The binder covers a surface of spheroidene monooxygenase made of two helical patches and the loops between them. Methionine, proline and other nonpolar side chains line much of it, with exposed backbone in the loops and arginines at the edges.

Target sequence: MTHVTLHVWRVPRRAVGSAMLRMAFARHHLRGLRFGKFLGTGTGTTFGPGDADPTRWAALTVSDSPVRLRTWDRIATAHARIDLEPLISRGTWSGRTPFTPTGRKHDGMVLALTRARLRPSRALRFWRAVPSVAGEVAAAPGLLARFGVGEAPIGWQGTVTVWRDAADLTAFAYRQPGHRAAIARTPADRWYAEELFARFAVHGISGDRSVLGWAEGRERS

Starting design, a 63-residue minibinder with two helices: DEEYKIKAVKNFLAFLKKSFKIFLKSIKEMIKDGASIEAIFELVKNYIKQMKVYYKAFLEELK

Predicted starting complex, target first:
């Protein structure tokens, strides 16, 4: 059985330097996994580089057995693990296709992951043409959590959003990011050198979900 | 405590060194891809902005 897990840690201020050091050399600690990435996070306020949150760090793991990253657990004041099943996956990440959609129907909580590496020749034009969606995401019905992610040690190249159900995610995608999706798929524009868009069923969240910036009061009746 | 502060400095410098190497690699890739000078400058501005956040966190750790 393939396990897809998103690990998130909050570290105390005195351990931020230790977290930064661990992130700088983190690739050596993911050997043996089918796929693994250590990620810095952002608050999700603007999804820009100033959003970086040095007290919160993440890892995505794809493995044949459950994975614990104990050296991170030990320095964290709080951590959470999200157990994921891939439902949709398009594109590549570091030249790989790390997720194999199961084809299962899922009516419950979902997580959306976007990751993109811009074509360098298009970067300035892209940043000017695509407005920040941070405010639109924050107001979206059914959104339970959001944060930016970037591959260590720098950069925000993606987003994580958690939704009450797939319908809420789909409604947001059609209403707001349709323009961005159309731009990304248009061959003439070719904004991305590499992109990944994935949707997951959320099967469980263990630990302290407040680490995720969880919006418990954002419910639909 | 002086030993704690020395460790924090060493950790931040290691992170900064690694971050700068990745930043330089990104610049080289932009040049190879024919990116405009304006696009390169924007990457530089974004890198500095992000590193300022980590620098401020480093200063808080020293207190």
């Amino acid at each position: 059985m393939t396990h897809v897990t998103l690990h998130v840690w909050r570290v105390p201020r005195r351990a931020v330097g230790s977290a930064m050091l661990r992130m700088a050399f983190a690739r050596h600690h993911l050997r043996g996994l089918r796929f693994g990435k250590f990620l810095g996070t952002g608050t999700g306020t603007t999804f820009g580089p100033g959003d970086a949150d040095p007290t919160r760090w993440a890892a995505l793991t794809v493995s044949d057995s459950p994975v614990r990253l104990r050296t991170w657990d030990r320095i964290a004041t709080a951590h959470a693990r999200i157990d994921l099943e891939p439902l949709i996956s398009r594109g590549t990440w570091s030249g790989r296709t790390p997720f194999t959609p199961t084809g299962r129907k899922h009516d419950g909580m979902v997580l959306a992951l976007t990751r993109a590496r811009l074509r360098p020749s298009r970067a300035l034009r892209f940043w000017r043409a695509v407005p920040s969606v941070a405010g639109e995401v924050a107001a979206a019905p059914g959104l339970l959590a959001r944060f930016g992610v970037g591959e260590a040690p720098i950069g925000w190249q993606g987003t994580v959003t958690v939704w009450r159900d797939a319908a809420d995610l789909t409604a947001f995608a059609y209403r707001q990011p349709g323009h961005r999706a159309a731009i990304a798929r248009t061959p003439a524009d070719r904004w991305y050198a590499e992109e990944l868009f994935a949707r997951f069923a959320v099967h469980g969240i263990s630990g302290d979900r407040s680490v995720l910036g969880w919006a418990e009061g954002r419910e639909r009746s | 405590d002086e030993e704690y502060k020395i460790k924090a400095v060493k950790n931040f410098l290691a992170f900064l060194k690694k971050s700068f190497k990745i930043f330089l690699k990104s610049i080289k890739e932009m040049i190879k891809d024919g990116a405009s000078i304006e696009a390169i400058f924007e990457l530089v501005k974004n890198y500095i902005k992000q590193m300022k956040v980590y620098y401020k966190a480093f200063l808080e750790e020293l207190k």

The target's helical patches lie around M20 and L124, and its loops span P49 to P54 and E151 to G155. All structures and outcomes here come from computational prediction rather than measurement. Each variant is made from the running best, initially the starting design, and compared with it. Residues belong to the binder unless assigned to the target.

## Variant 1: F15I+A39P+E61P

This combination is predicted to be strongly destabilizing for binding. Beforehand, F15 in helix 1 rests on target M20 and P153. In helix 2, A39 grazes target P120 and L124, while E61 meets target R14 and hydrogen bonds to the backbone of target G17. The variant cannot be placed reliably. Two prolines could disrupt helix 2, and isoleucine removes an aromatic ring, but these effects cannot be separated.

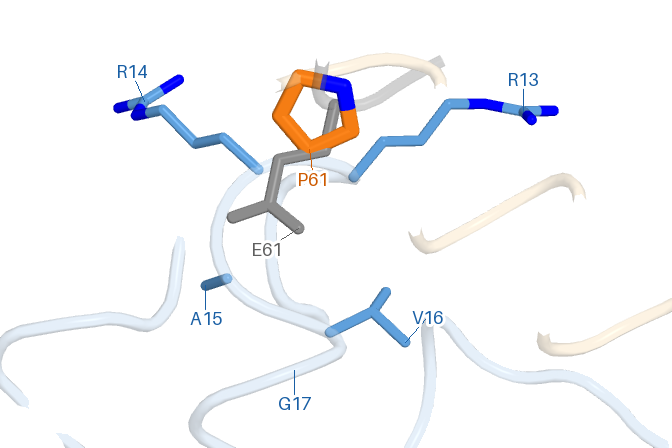
E61P beside target R14 and G17, with the old side chain gray, the new one orange and target residues blue. These views use one predicted model apiece and draw its polar contacts as dashes; some don't hold up in repeat predictions, and the text doesn't count them.

## Variant 2: Y47W+V53W+Y54V

In predicted binding, this variant is severely impaired. All three positions are in helix 2: Y47 contacts target I154, V53 sits on target G50, A52 and P54, and Y54 reaches target M20, A52, P54 and W57. No dependable complex emerges after mutation. Bulk at 53 may crowd the loop, while valine at 54 may leave a gap.

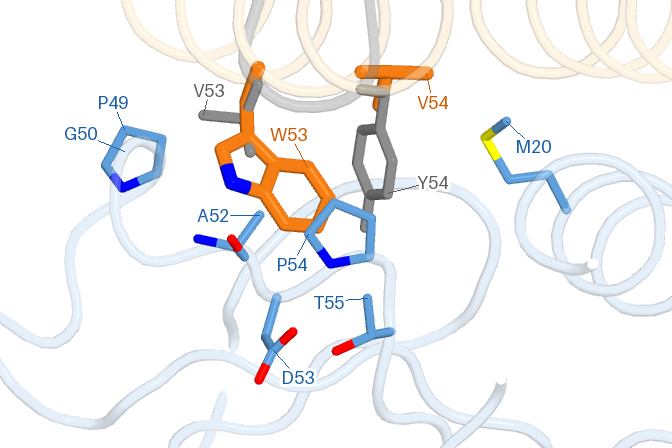
V53W and Y54V, overlaid on the earlier design's pose, near target M20, G50, A52 and P54.

## Variant 3: F15H

Following F15H, the target is expected to be bound far worse than by the running best. Phenylalanine lies against target M20 and P153, whereas with histidine the binder's placement becomes uncertain. This single mutation suggests that a smaller, more polar ring is a poor substitute on this nonpolar patch.

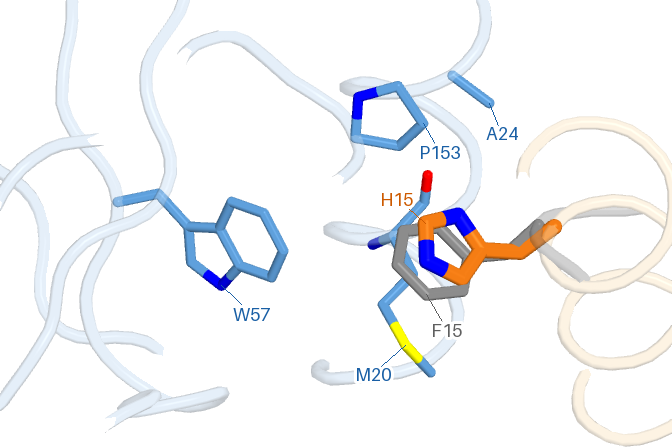
F15H, overlaid on the earlier design's pose, near target M20, A24, W57 and P153.

## Variant 4: L43F+E61D

Predicted affinity following L43F+E61D turns out higher. In helix 2, L43 only brushes target W127, but F43 engages target P120, A123, W127 and I154. D61 keeps the glutamate's contacts with target R14 and G17. Elsewhere, S26 and E29 reach target P120, I22 gains target W156 and loses target P153, and Q50 leaves target P49. Better filling of a nonpolar hollow by F43 is a plausible cause, although neither mutation is tested alone. Both are carried forward.

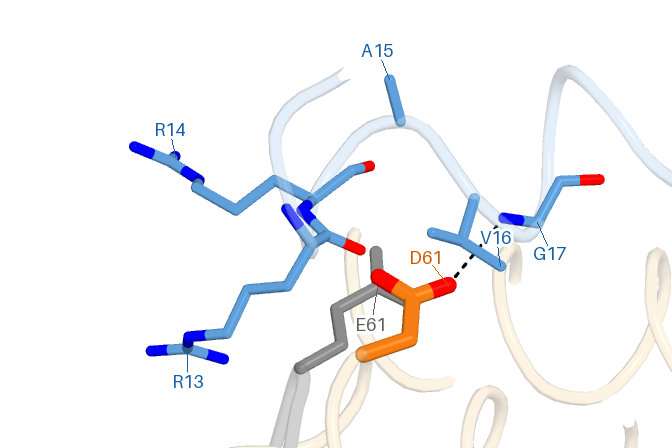
E61D beside target residues R13 to G17.

## Variant 5: I22K

Modelled with the target, the I22K variant appears to be a much weaker binder. I22, in helix 1, touches target W156 in the running best, and the lysine variant has no reliable binding arrangement. The likely cost is bringing a charge into largely nonpolar surroundings.

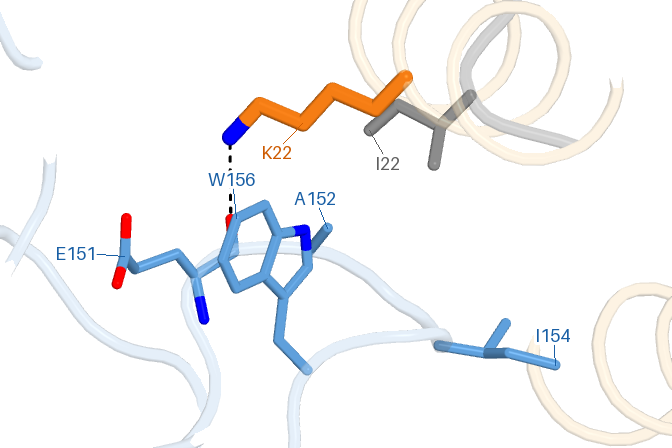
I22K near target E151, A152, I154 and W156.

## Variant 6: Y4H+Q50L

The computed verdict on Y4H+Q50L is that it destabilizes binding. H4, early in helix 1, stays against target R14 but lacks the tyrosine's hydrogen bond to its backbone. In helix 2, Q50 hydrogen bonds to the backbone of target G50 and P153; L50 contacts target P49 and P153 but cannot form those bonds. N11 gains a hydrogen bond to target G17, while F12, F15 and F43 lose some packing. This comparison alone cannot assign the decline to either mutation.

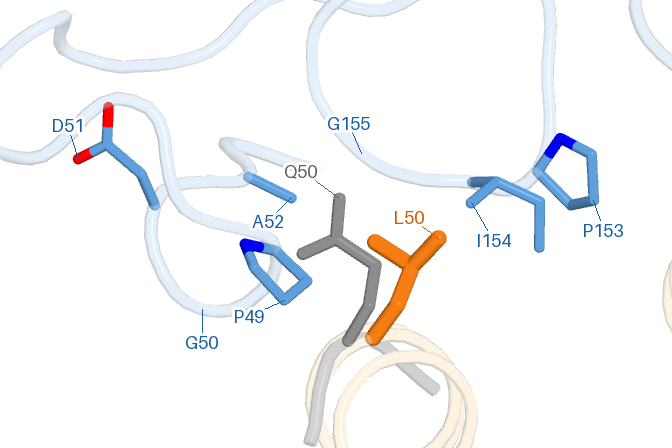
Q50L among target P49, G50, P153 and G155.

## Variant 7: N11V+N46Y+K63Y

As far as binding goes, this variant is predicted to be greatly impaired. N11 in helix 1 originally meets target G17 and L21, N46 in helix 2 meets target P49 and W127, and the terminal K63 skims target R13. The new contacts cannot be established with confidence. Branched valine or bulky tyrosine may fit poorly where the asparagines approach the target.

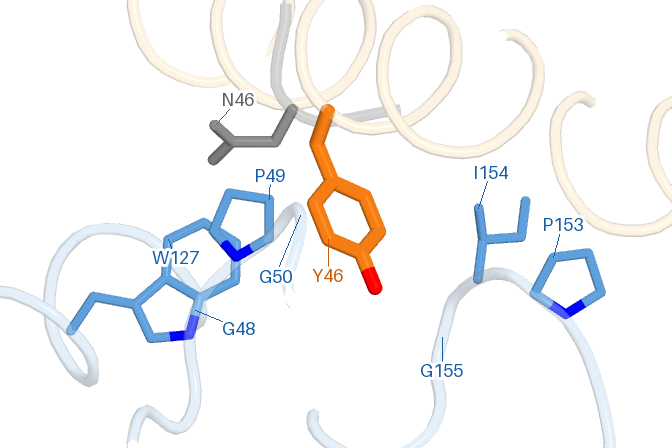
N46Y near target P49, W127 and I154.

## Variant 8: Y4H

With Y4H alone, the target is expected to be bound better than by the running best. Histidine again keeps contact with target R14 and gives up the backbone hydrogen bond. Elsewhere, E38 gains a salt bridge to target R128, and the K63 backbone hydrogen bonds to target R14. These additions may help, since the local contacts do not explain the gain. The result points to Q50L as the liability in variant 6, and Y4H is carried forward.

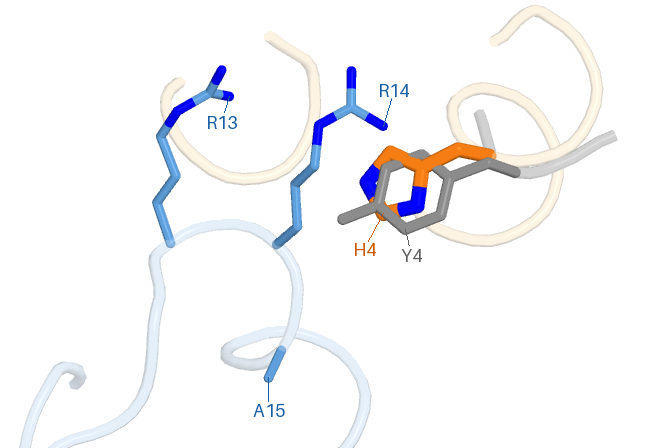
Y4H beside target R13, R14 and A15.

## Variant 9: N11D+A14L

Computed affinity after N11D+A14L, both in helix 1, is lower. D11 retains the contacts with target G17 and L21. L14 adds target L21 to the alanine's contact with target F25, which K18 now also reaches. Contacts alone therefore do not account for the decline, though a carboxylate beside a nonpolar patch may be costly.

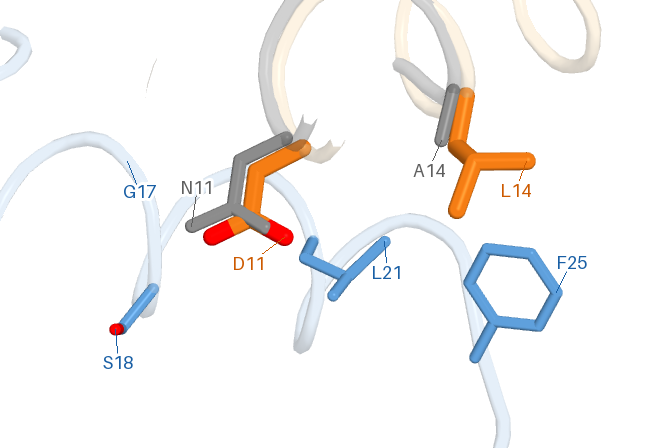
N11D and A14L facing target G17, S18, L21 and F25.

## Variant 10: Q50Y

In the modelled complex, Q50Y seems to give a far weaker binder. Tyrosine lies against target P49, A52 and P153 but forfeits the glutamine's hydrogen bonds to the target backbone. Although N11 gains a hydrogen bond to target G17, F15 leaves target P153, K49 leaves target G50, and the E38 salt bridge disappears. Together with Q50L, this suggests that added packing cannot replace the glutamine's polar link between the two target loops.

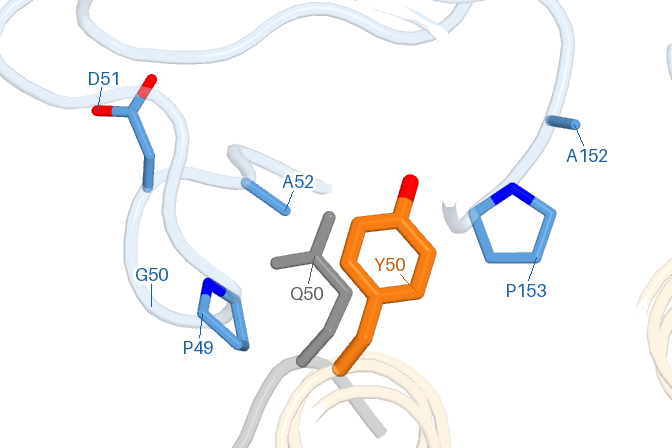
Q50Y among target P49, G50, A52 and P153.

## Variant 11: F12Y+F15L+E29S

These helix 1 mutations are predicted to destabilize binding severely. In the running best, F12 is in marginal contact with target M20, F15 covers target M20, M23 and P153, and E29 rests on target P120. The variant yields no trustworthy placement. Loss of the F15 ring is a reasonable suspect given F15H, but the other mutations may contribute.

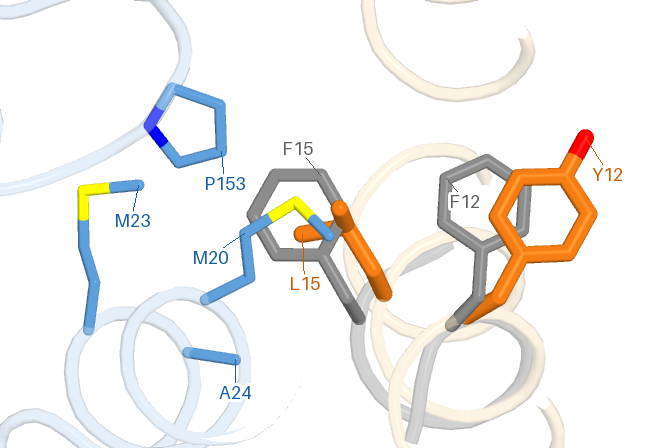
F15L and F12Y, overlaid on the earlier design's pose, near target M20, M23, A24 and P153.

## Variant 12: A14R+E42D

Binding by this variant is modelled as heavily impaired. The binder's A14 touches target F25, whereas its arginine replacement lies on target L21. In helix 2, D42 preserves the glutamate's contact with target L124. These modest shifts do not explain so large an effect, though a long, charged side chain may suit the nonpolar patch poorly.

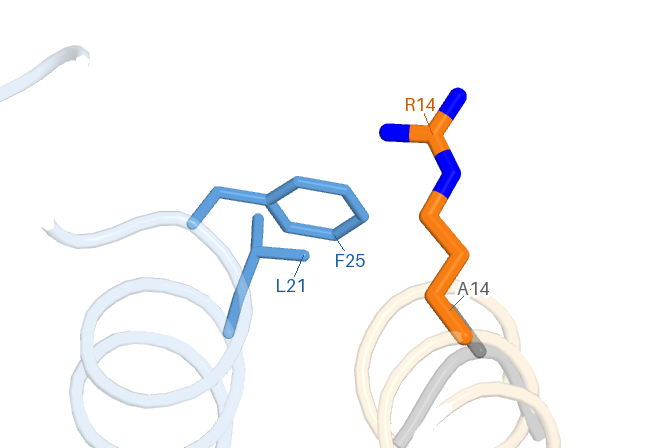
A14R beside target L21 and F25.

## Variant 13: I22K

Following I22K, now in the background containing H4, the target is predicted to be bound much worse than by the running best. Here I22 only grazes target A152 and I154, yet lysine again leaves the complex unresolved. Even a lightly contacting position can apparently be intolerant of a positive charge.

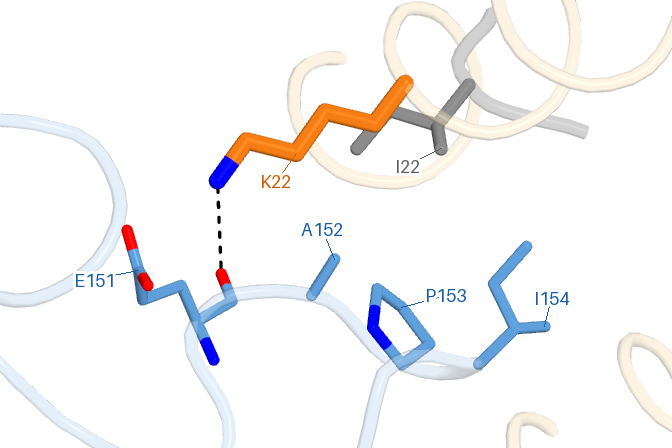
I22K near target E151, A152, P153 and I154.

## Variant 14: K17E+K18W+M30W

Predicted affinity following these helix 1 mutations comes out higher. K18 contacts target A24, while W18 spans target M23, A24, A152 and P153, bridging a helix and a loop. W30 keeps the methionine's contact with target P120 and exchanges target S121 for A123. Position 17 makes no consistent contact before or after. I22, D33 and E38 gain packing as S26, E29 and F43 lose some. Broader nonpolar coverage by the tryptophans may explain the gain, but no mutation is isolated. All three are carried forward.

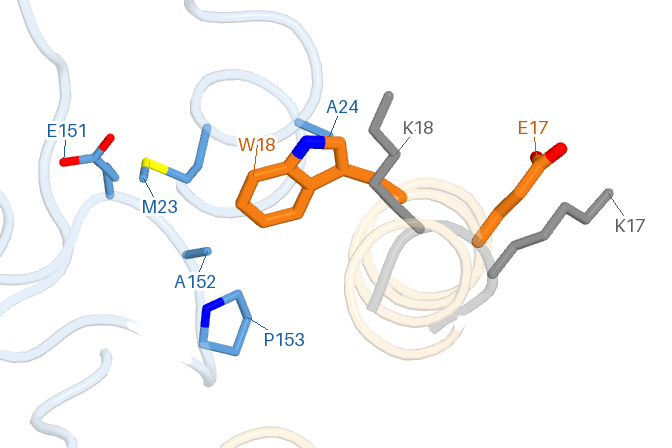
K18W and K17E with target M23, A24, A152 and P153.

## Variant 15: N11I+A35F

Modelled against the target, N11I+A35F looks like a much weaker binder. N11 sits against target G17 and L21, and A35, in the loop joining the helices, lightly touches target P120. The mutated binder cannot be positioned with confidence. As with valine, a branched side chain at 11 may crowd the target helix, although F35 could also be responsible.

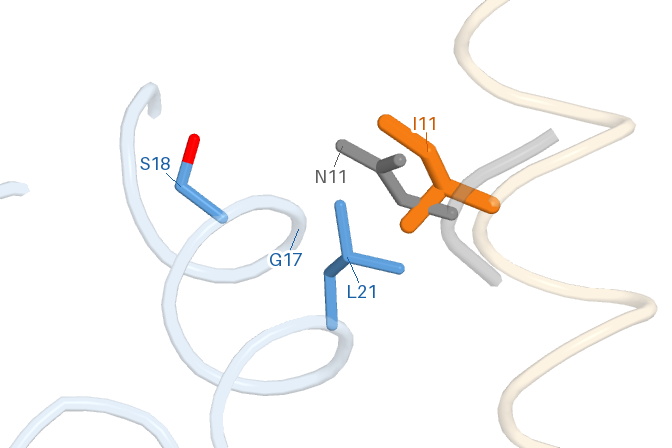
N11I beside target G17, S18 and L21.

## The final design and what the target favors

The overall best is variant 14, which carries Y4H+K17E+K18W+M30W+L43F+E61D. It is predicted to bind far better than the starting design, with a confidently modelled interface.

Final sequence: DEEHKIKAVKNFLAFLEWSFKIFLKSIKEWIKDGASIEAIFEFVKNYIKQMKVYYKAFLEDLK

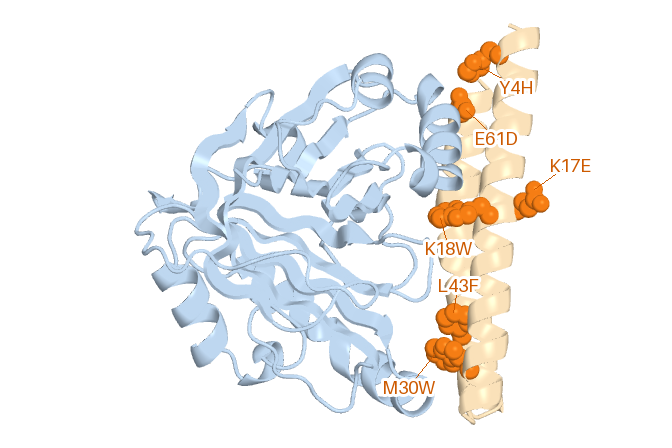
The final complex, with the target pale blue, the binder pale orange and side chains that differ from the start as orange spheres.

The predictions favor a nonpolar, largely aromatic center. F15 and Y54 cover target M20, F43 and Y47 meet target I154, and compact I22 and V53 fit against the loops. Tryptophans at 18 and 30 extend this surface over target A24 and P120, although they, like F43, are supported only in combination with other mutations.

Polar residues are favored at particular sites: glutamine at 50 to bond with the backbone of both target loops, histidine at 4 beside target R14, and probably asparagine at 11, whose replacements all fare worse but are never tested alone. At the rim, acidic D1, E29, E38 and E60 pair with target R14, R117, R128 and R13, respectively.

The predictions argue most directly against histidine at 15, lysine at 22, and leucine or tyrosine at 50. Combined mutations also suggest avoiding aliphatic replacements for F15, larger residues at binder position 14, and prolines within helix 2.